Mutating a nanobody against an actinomycete thioredoxin

The surface this nanobody covers on thioredoxin from Actinomycetes lies where helices meet the edge of a beta sheet. It combines a hydrophobic patch, an exposed strand backbone and a polar rim of lysines and glutamines. All structures and outcomes here are computed predictions, and none has been confirmed by experiment.

The target sequence is MATMELTGENFKEAVSGSGTTVVDFWAAWCGPCRKFGPVFEKFADRHPGVLFGKVDIEAQPALAQAFQITSIPAVVAIRDKVVVYAKPGPLSEQALADLLARAESDAQA

The starting nanobody sequence is DVQLQESGGGLVQAGGSLRLSCAASGSILRFDEQGWWRQAPGKEREFVARIILDILTQLADSVKGRFTISIDSAENTLALQMNRLKPEDTAVYYCFAATGSMYWGQGTQVTVSS

Here is the predicted structure of the unmutated complex.
Amino acid sequence: MATMELTGENFKEAVSGSGTTVVDFWAAWCGPCRKFGPVFEKFADRHPGVLFGKVDIEAQPALAQAFQITSIPAVVAIRDKVVVYAKPGPLSEQALADLLARAESDAQA
Amino acid sequence: DVQLQESGGGLVQAGGSLRLSCAASGSILRFDEQGWWRQAPGKEREFVARIILDILTQLADSVKGRFTISIDSAENTLALQMNRLKPEDTAVYYCFAATGSMYWGQGTQVTVSS
Repeated sequence: MATMELTGENFKEAVSGSGTTVVDFWAAWCGPCRKFGPVFEKFADRHPGVLFGKVDIEAQPALAQAFQITSIPAVVAIRDKVVVYAKPGPLSEQALADLLARAESDAQA
Repeated sequence: DVQLQESGGGLVQAGGSLRLSCAASGSILRFDEQGWWRQAPGKEREFVARIILDILTQLADSVKGRFTISIDSAENTLALQMNRLKPEDTAVYYCFAATGSMYWGQGTQVTVSS
């Protein structure tokens, strides 16, 4: 419900509309990812107007390569088909909130 | 085998505009990722702009609001529209594309005079 599994089969449709999408690139073997995942899920529950997606880089290596993901967890934010944030490292709840605020502001365009 | 060829470089005054194009052998829509990097004298190559999965765009912070990247379906080219050019935009601009492997063009010189 709160987060959506993104794959090579659904990614383009998922991000094709207008609006904001935030993506967590992760893998099961990644300790920091297991700590970040619950933070990401909880934040998604509180922001139902934003699409929160997760990409398992072991299952979806082509997506990881297309975004040049070299270190996980990594967060990518997309607004209206523009990548507005793409960095490795987990984000706190406050950092995710700041990210959304900047993604929805014309000041970042 | 992918061959990329840039065009549209040249000399332009500060505040001016220039449009770069990149032609590819075969359909430009087959690439997972394509875009532009640039290299100024004495500096490392730096990211400028890209299109991901033919639908998402990303621009470097230094060019946001001034540059636009697009696919021109009618011409089968990747384009970089560069507006409000500054002297610091002076560089060799390289087209790149990826489908399994990464491919690069030969580069085109953009010179912005003050």

Residues are numbered sequentially along each chain, not by an antibody scheme, and mutations are always in the binder. At the start, CDR2 supplies most of the interface, with help from CDR1. Each variant is compared with the baseline, the best design so far, and its mutations carry forward only if it becomes the new baseline.

The first variant changes I to V at position 55 and L to W at position 56. I55 rests against target K12, and L56 sits among target F11, V15, F67, I78, K81 and V83. Predicted engagement with the target fades. V55 adds target K81, while W56 reaches K12 and S16 but leaves F67 and V83. Tryptophan may be too bulky here, although either mutation could be responsible.

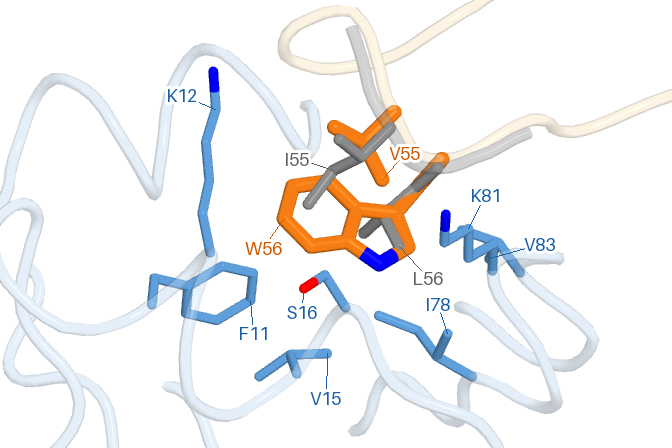
L to W at 56 and I to V at 55 near target F11, K12 and K81, with old side chains gray, new ones orange and target residues blue. Only one of the repeated predictions is pictured each time, with dashes for its possible hydrogen bonds; the discussion ignores those that don't recur across predictions.

Next come I to W at position 52, which touches target A66 and F67, and T to W at position 57, whose backbone hydrogen-bonds to the backbone of target K81 and V83. Modelled binding deteriorates. W52 bonds to the target's A66 backbone, and W57 keeps the strand pairing while adding contact with target V82. Accommodating two large rings may cost more than these contacts return.

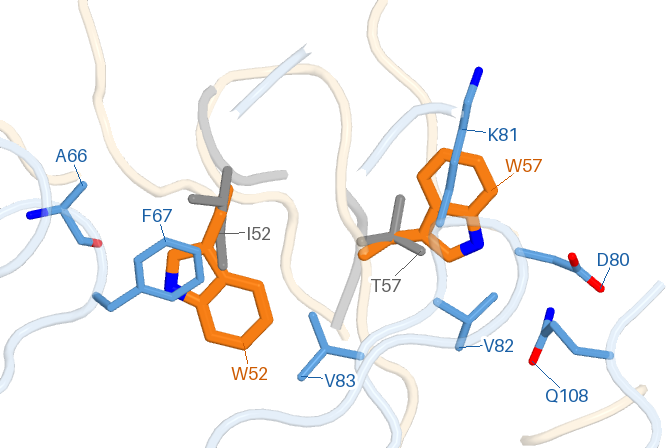
T to W at 57 and I to W at 52, with target A66, F67 and K81 to V83.

Another variant changes L to W at position 53, against target F11 and A66, and M to S at position 102, a CDR3 residue grazing target Q68. The complex shows impaired predicted binding. W53 moves to target K12 and L63, S102 has no stable partner, and binder I52 and L56 lose some packing. The large ring plausibly unsettles CDR2, but its effect is not isolated.

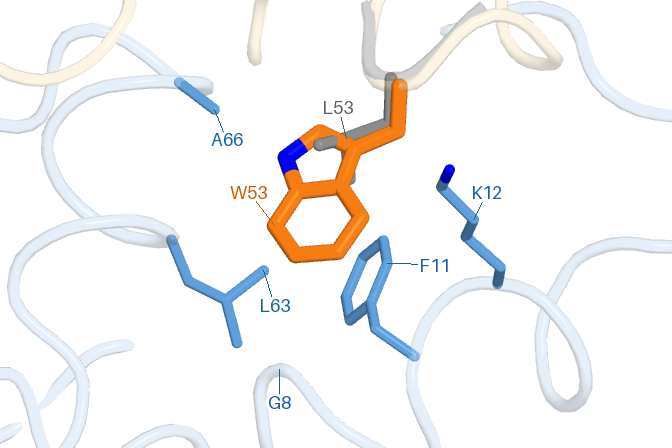
L to W at 53, with target F11, K12, L63 and A66.

I to V at position 52 and T to S at position 57 trim the residues that touch target A66 and F67 and pair with the target strand, respectively. The binder is expected to lose affinity relative to the baseline. Both keep their partners, so the contacts do not explain the loss.

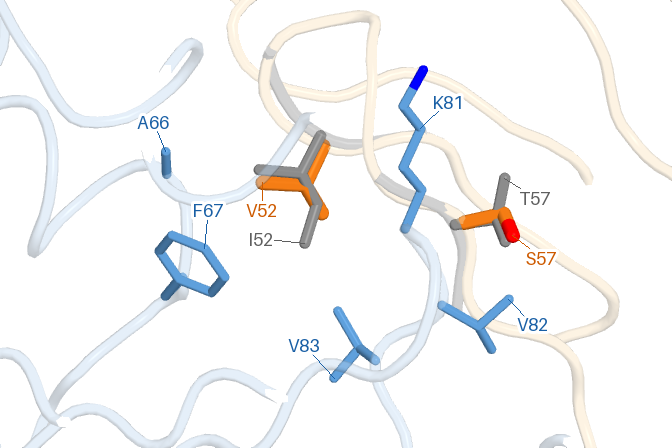
T to S at 57 and I to V at 52, with target A66, F67, K81 and V83.

R to V at position 50 replaces a CDR2 arginine that skims target A66, F67 and Q68, while I to T at position 52 alters the side chain lying on A66 and F67. The pair makes the modelled binder less sticky. V50 makes no lasting contact, and T52 keeps its neighbours. A hydroxyl may suit that nonpolar spot poorly, or the arginine's reach may be missed.

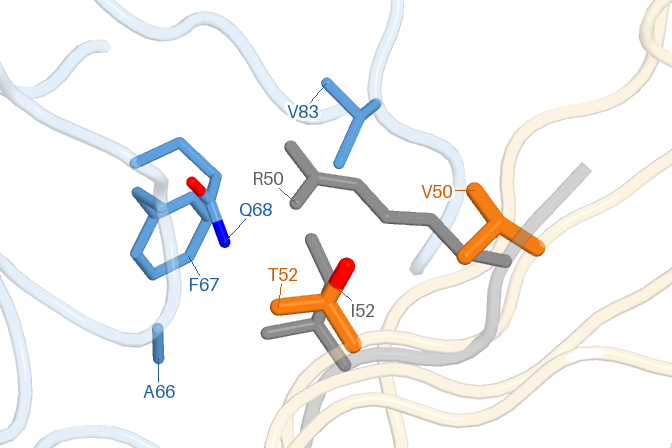
I to T at 52 and R to V at 50, with target A66, F67 and Q68.

D to I at position 54 is tried alone, at an aspartate that forms a salt bridge with target K12. Engagement is predicted to weaken. The variant cannot be placed reliably on the target, so its contacts are unknown. Isoleucine cannot pair with a lysine's charge, making the lost bridge a reasonable explanation.

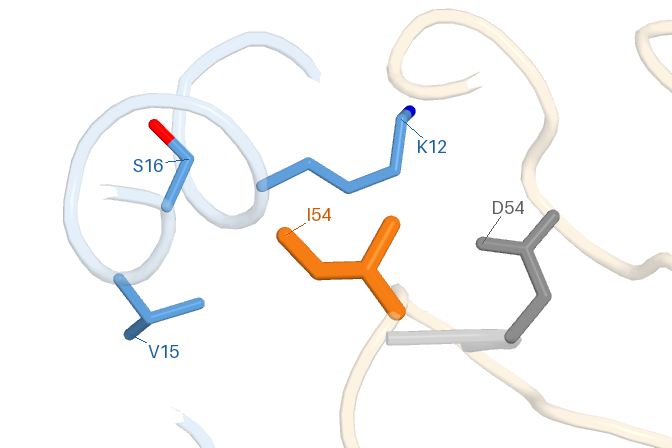
D to I at 54, with target K12, V15 and S16.

The next variant combines R to L at position 50, at the fringe of target A66 to Q68, with T to F at position 57, on the paired strand. Computed binding declines. L50 finds no steady partner, while F57 keeps the backbone bonds without adding packing. The extra hydrophobic surface seems to find nothing to cover.

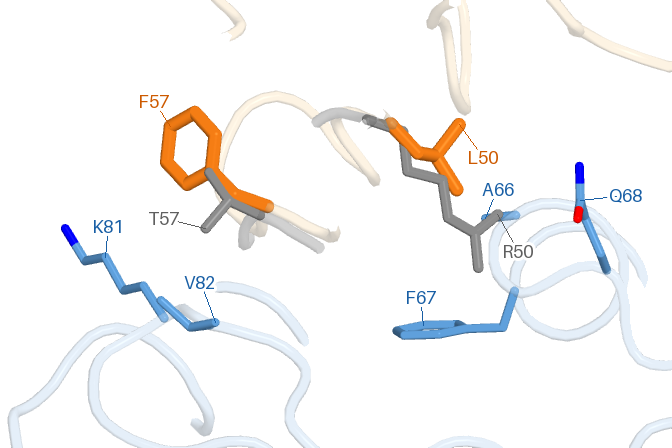
T to F at 57 and R to L at 50, with target Q68, K81 and V82.

L to F at position 56 changes only the residue in the hydrophobic patch around target F11, V15 and I78. The complex shows improved predicted binding, and this variant becomes the baseline. F56 keeps those partners and K81, adds K12, and gives up F67 and V83. Binder R50 also settles against target Q68. The flat ring probably fits the helical side of the patch well.

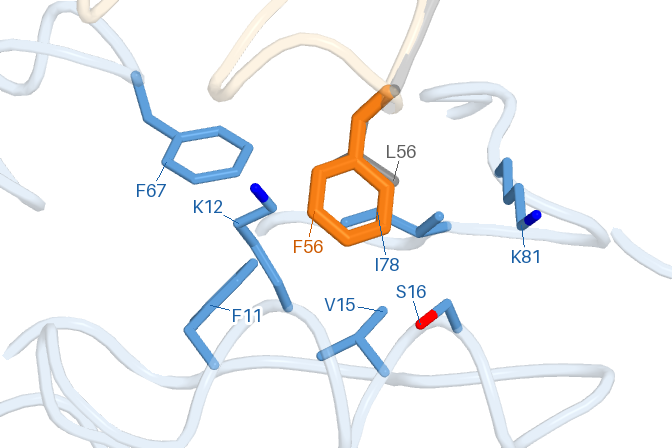
L to F at 56, with target F11, K12, V15 and I78.

D to L at position 32, a CDR1 residue touching target A66, comes with L to V at position 53, which now contacts target F11, K12 and A66. A large loss of affinity is expected. No dependable bound arrangement emerges. Valine may be too short to fill the leucine's place, though this variant alone cannot separate the mutations.

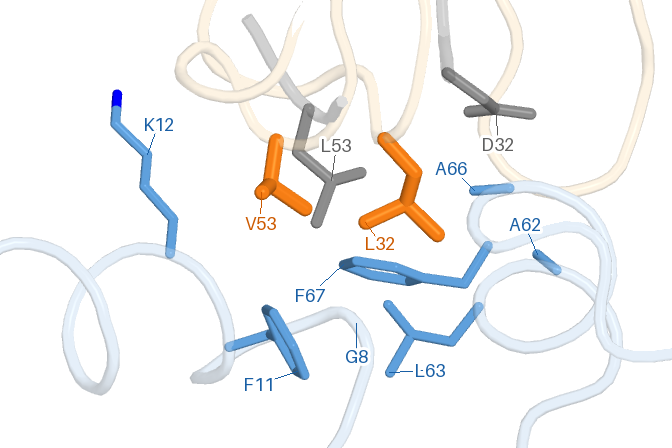
L to V at 53 and D to L at 32, with target F11, K12, A62 and A66.

E to S at position 33 replaces a CDR1 glutamate hydrogen-bonded to target Q68, and M to N at position 102 replaces a methionine currently without a stable partner. Together they make the modelled binder stickier, and both enter the baseline. S33 bonds to the target's A66 backbone, while N102 only brushes target Q65 and Q68. In CDR3, F96 now meets target Q68 and the S101 backbone bonds to target Q65. Smaller side chains may let both loops approach more closely.

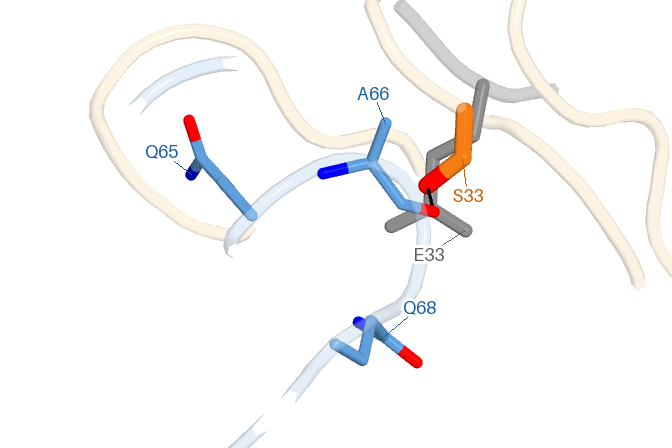
E to S at 33, with target Q65, A66 and Q68.

F to N at position 56, in the hydrophobic patch, is paired with T to S at position 99, which lightly contacts target Q65. Predicted engagement falls sharply, and the binder's placement becomes uncertain. Putting a polar amide against target F11, V15 and I78 is the likelier cause, since burying it means shedding water with little compensation.

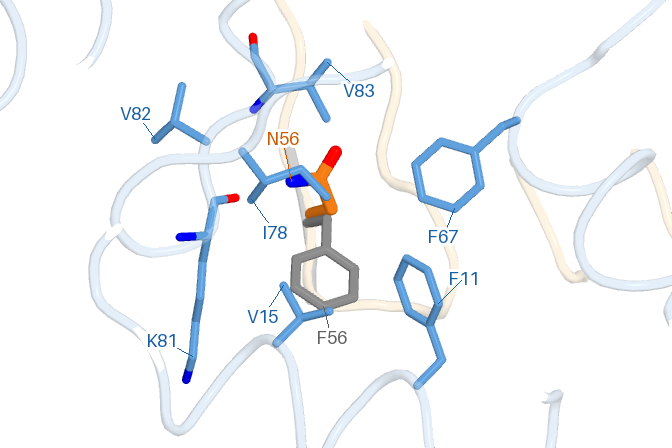
F to N at 56, laid onto the earlier design's pose, with target F11, V15 and I78.

F to I at position 56 puts a branched side chain in place of the ring touching target F11, K12, V15, I78 and K81. Modelled binding remains comparable, and the baseline keeps F56. I56 still covers target F11, V15 and I78, suggesting that nonpolar contact there matters more than aromaticity.

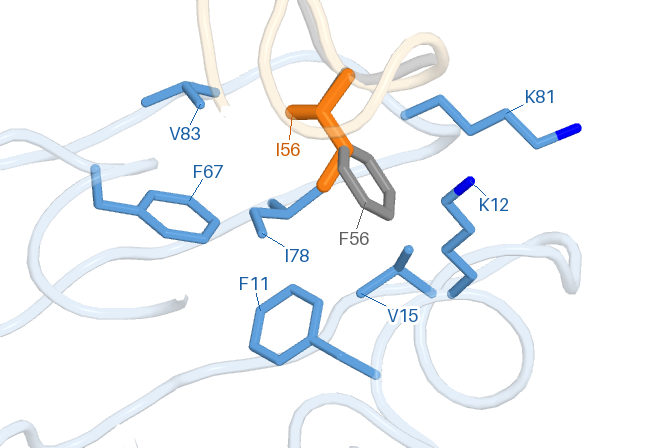
F to I at 56, with target F11, V15, I78 and K81.

Next are D to V at position 32, beside target A66, and A to K at position 98, against target Q65. The complex shows impaired computed binding. Both new residues touch Q65, and binder R50 bonds to target Q68, but binder S33 and G100 lose their hydrogen bonds to target A66 and Q65, and binder F96 leaves Q68. The substitutions may push CDR1 and CDR3 out of position.

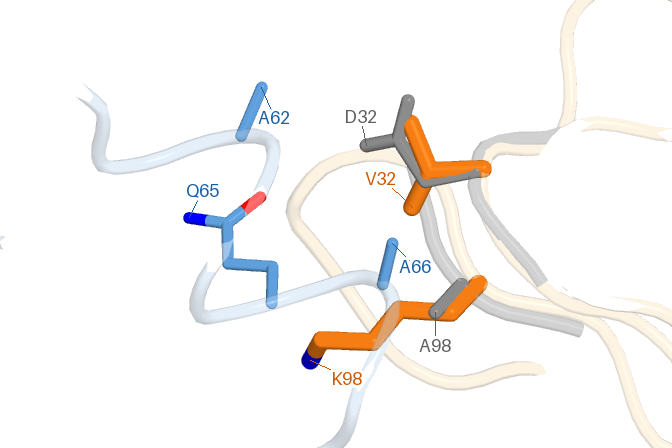
D to V at 32 and A to K at 98, with target A62, Q65 and A66.

R to Y at position 50 replaces an arginine now bonded to the target's F67 backbone, and L to Q at position 53 replaces the leucine on target F11, K12 and A66. The binder is predicted to be less sticky. Y50 bonds to target Q68, but Q53 retains only F11, and binder S33 loses its hydrogen bond. The new polar contact apparently cannot repay these losses.

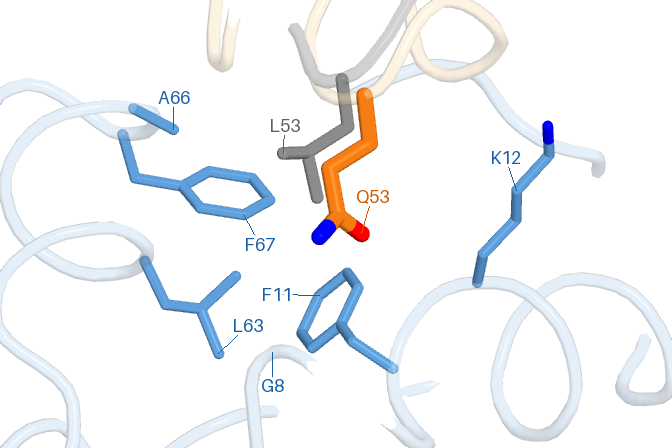
L to Q at 53, with target F11, K12 and A66.

D to L at position 32, next to target A66, now accompanies Q to E at position 58, which lies on target V83. Predicted engagement holds steady, so neither is kept. L32 spreads across target A62, Q65 and A66, E58 stays on V83, and binder S101 loses its bond to Q65. This tolerance of L32 points toward V53 as the cause of the earlier steep loss.

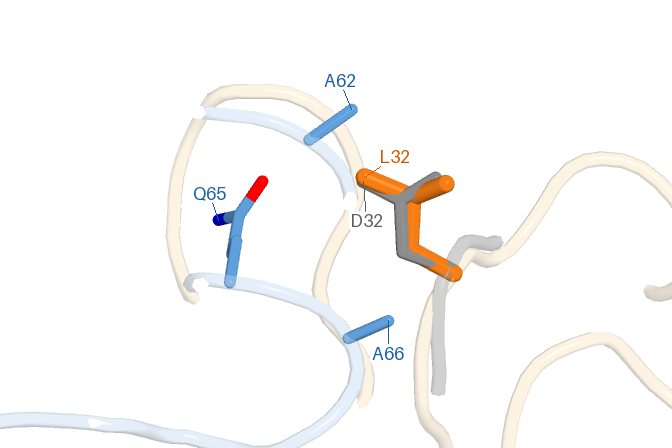
D to L at 32, with target A62, Q65 and A66.

The same D to L at position 32, beside target A66, is then combined with I to E at position 55, which leans on target K12. Computed binding improves, and both join the baseline. L32 makes the same wider contact and S101 again loses its bond, while E55 forms a salt bridge with target K81 and a hydrogen bond to target S16. Since L32 brought no gain alongside E58, the glutamate's match to this polar rim probably drives the improvement.

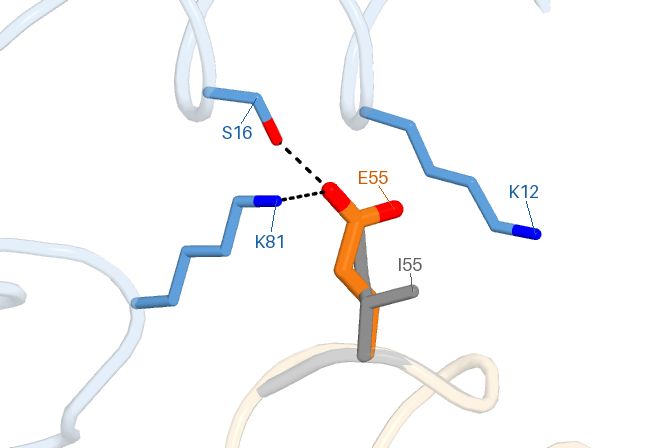
I to E at 55, with target K12, S16 and K81.

F to L at position 56, currently against target F11, K12, V15 and K81, comes with Q to Y at position 58, on target V83. The complex shows weaker predicted binding. Y58 adds target A86, but L56 shifts from F11 and V15 toward F67 and I78, and binder E55 loses its bond to target S16. Drifting off the helical side of the patch may explain the result.

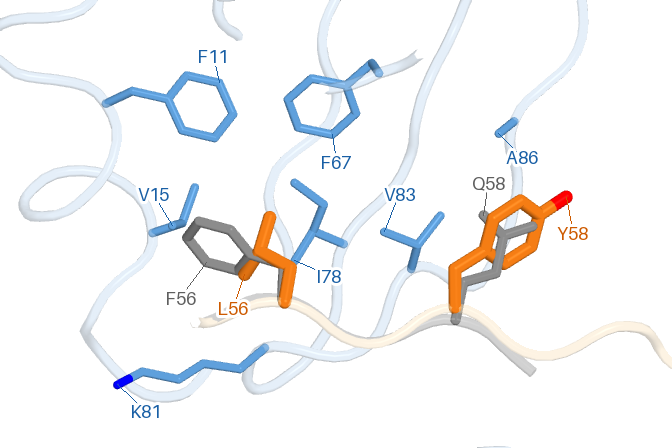
F to L at 56 and Q to Y at 58, with target F11, V15, V83 and A86.

In CDR3, F to L at position 96 changes the ring resting on target Q68, and N to K at position 102 changes a residue skirting target Q65 and Q68. Affinity is expected to fall below the baseline's. L96 hardly reaches Q68, K102 has no steady partner, and binder S33, A98 and G100 lose interactions with target A66 or Q65. These contacts appear to depend on one another.

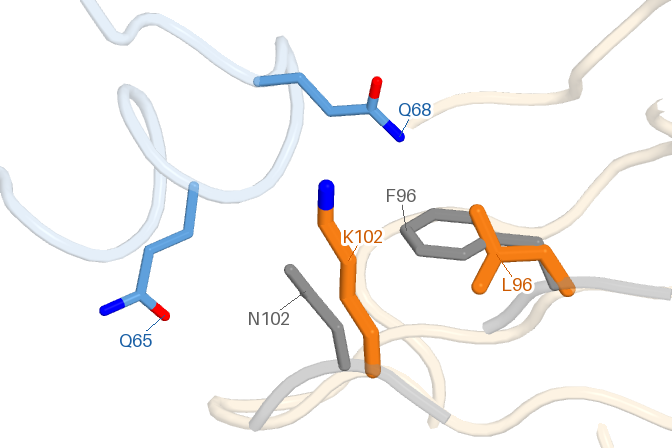
F to L at 96 and N to K at 102, with target Q65 and Q68.

L to F at position 53, which touches target F11 and A66 and bonds through its backbone to K12, is paired with T to Y at position 57, on the paired strand. The modelled binder becomes less sticky. F53 adds packing against target K12 and L63 but loses the hydrogen bond, Y57 keeps the pairing, and binder S101 and N102 gain bonds to target Q65. The contacts give no clear explanation, though crowding is possible.

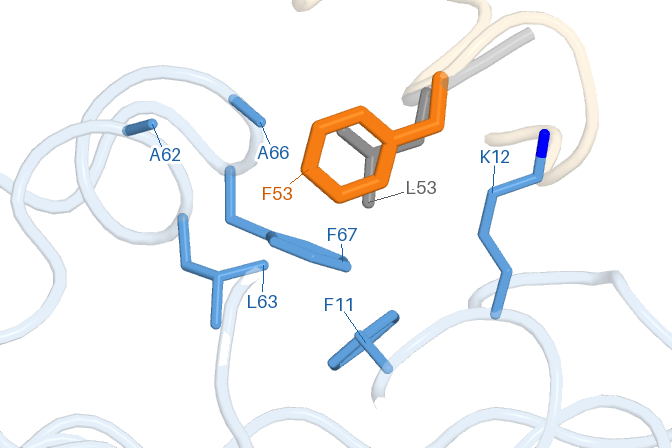
L to F at 53, with target F11, K12, L63 and A66.

The best design overall carries D to L at position 32, E to S at 33, I to E at 55, L to F at 56 and M to N at 102. It is predicted to bind far better than the start, with a confidently modelled interface, although framework K64 lies near the like charge of target R102.

Its sequence is DVQLQESGGGLVQAGGSLRLSCAASGSILRFLSQGWWRQAPGKEREFVARIILDEFTQLADSVKGRFTISIDSAENTLALQMNRLKPEDTAVYYCFAATGSNYWGQGTQVTVSS

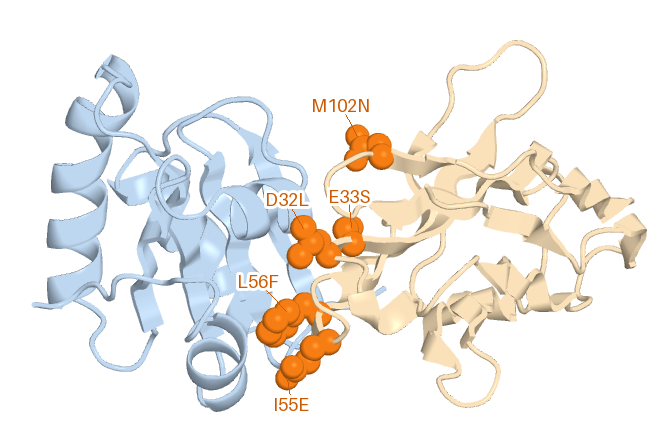
The final complex, with the target pale blue, the binder pale orange and side chains that differ from the start as orange spheres.

Against this target, the predictions favor an interface built around CDR2. Position 56 wants a hydrophobic side chain, phenylalanine or isoleucine, over target F11 and V15. Beside it, acidic residues at 54 and 55 suit the rim formed by target K12, S16 and K81. I52 and L53 cover the surface around target A66, and T57 pairs with the target strand. Every variant altering these three residues or R50 fares worse, though always with a second mutation present.

Around target Q65 to Q68, the predictions favor a small hydrogen-bonding residue at 33, tested together with N102, and the retention of F96 and A98, while leucine is accommodated at 32. They argue against a polar residue at 56, a hydrophobic replacement for D54, large rings at 52, 53 or 57, and mutations that gain a peripheral contact while disturbing established ones.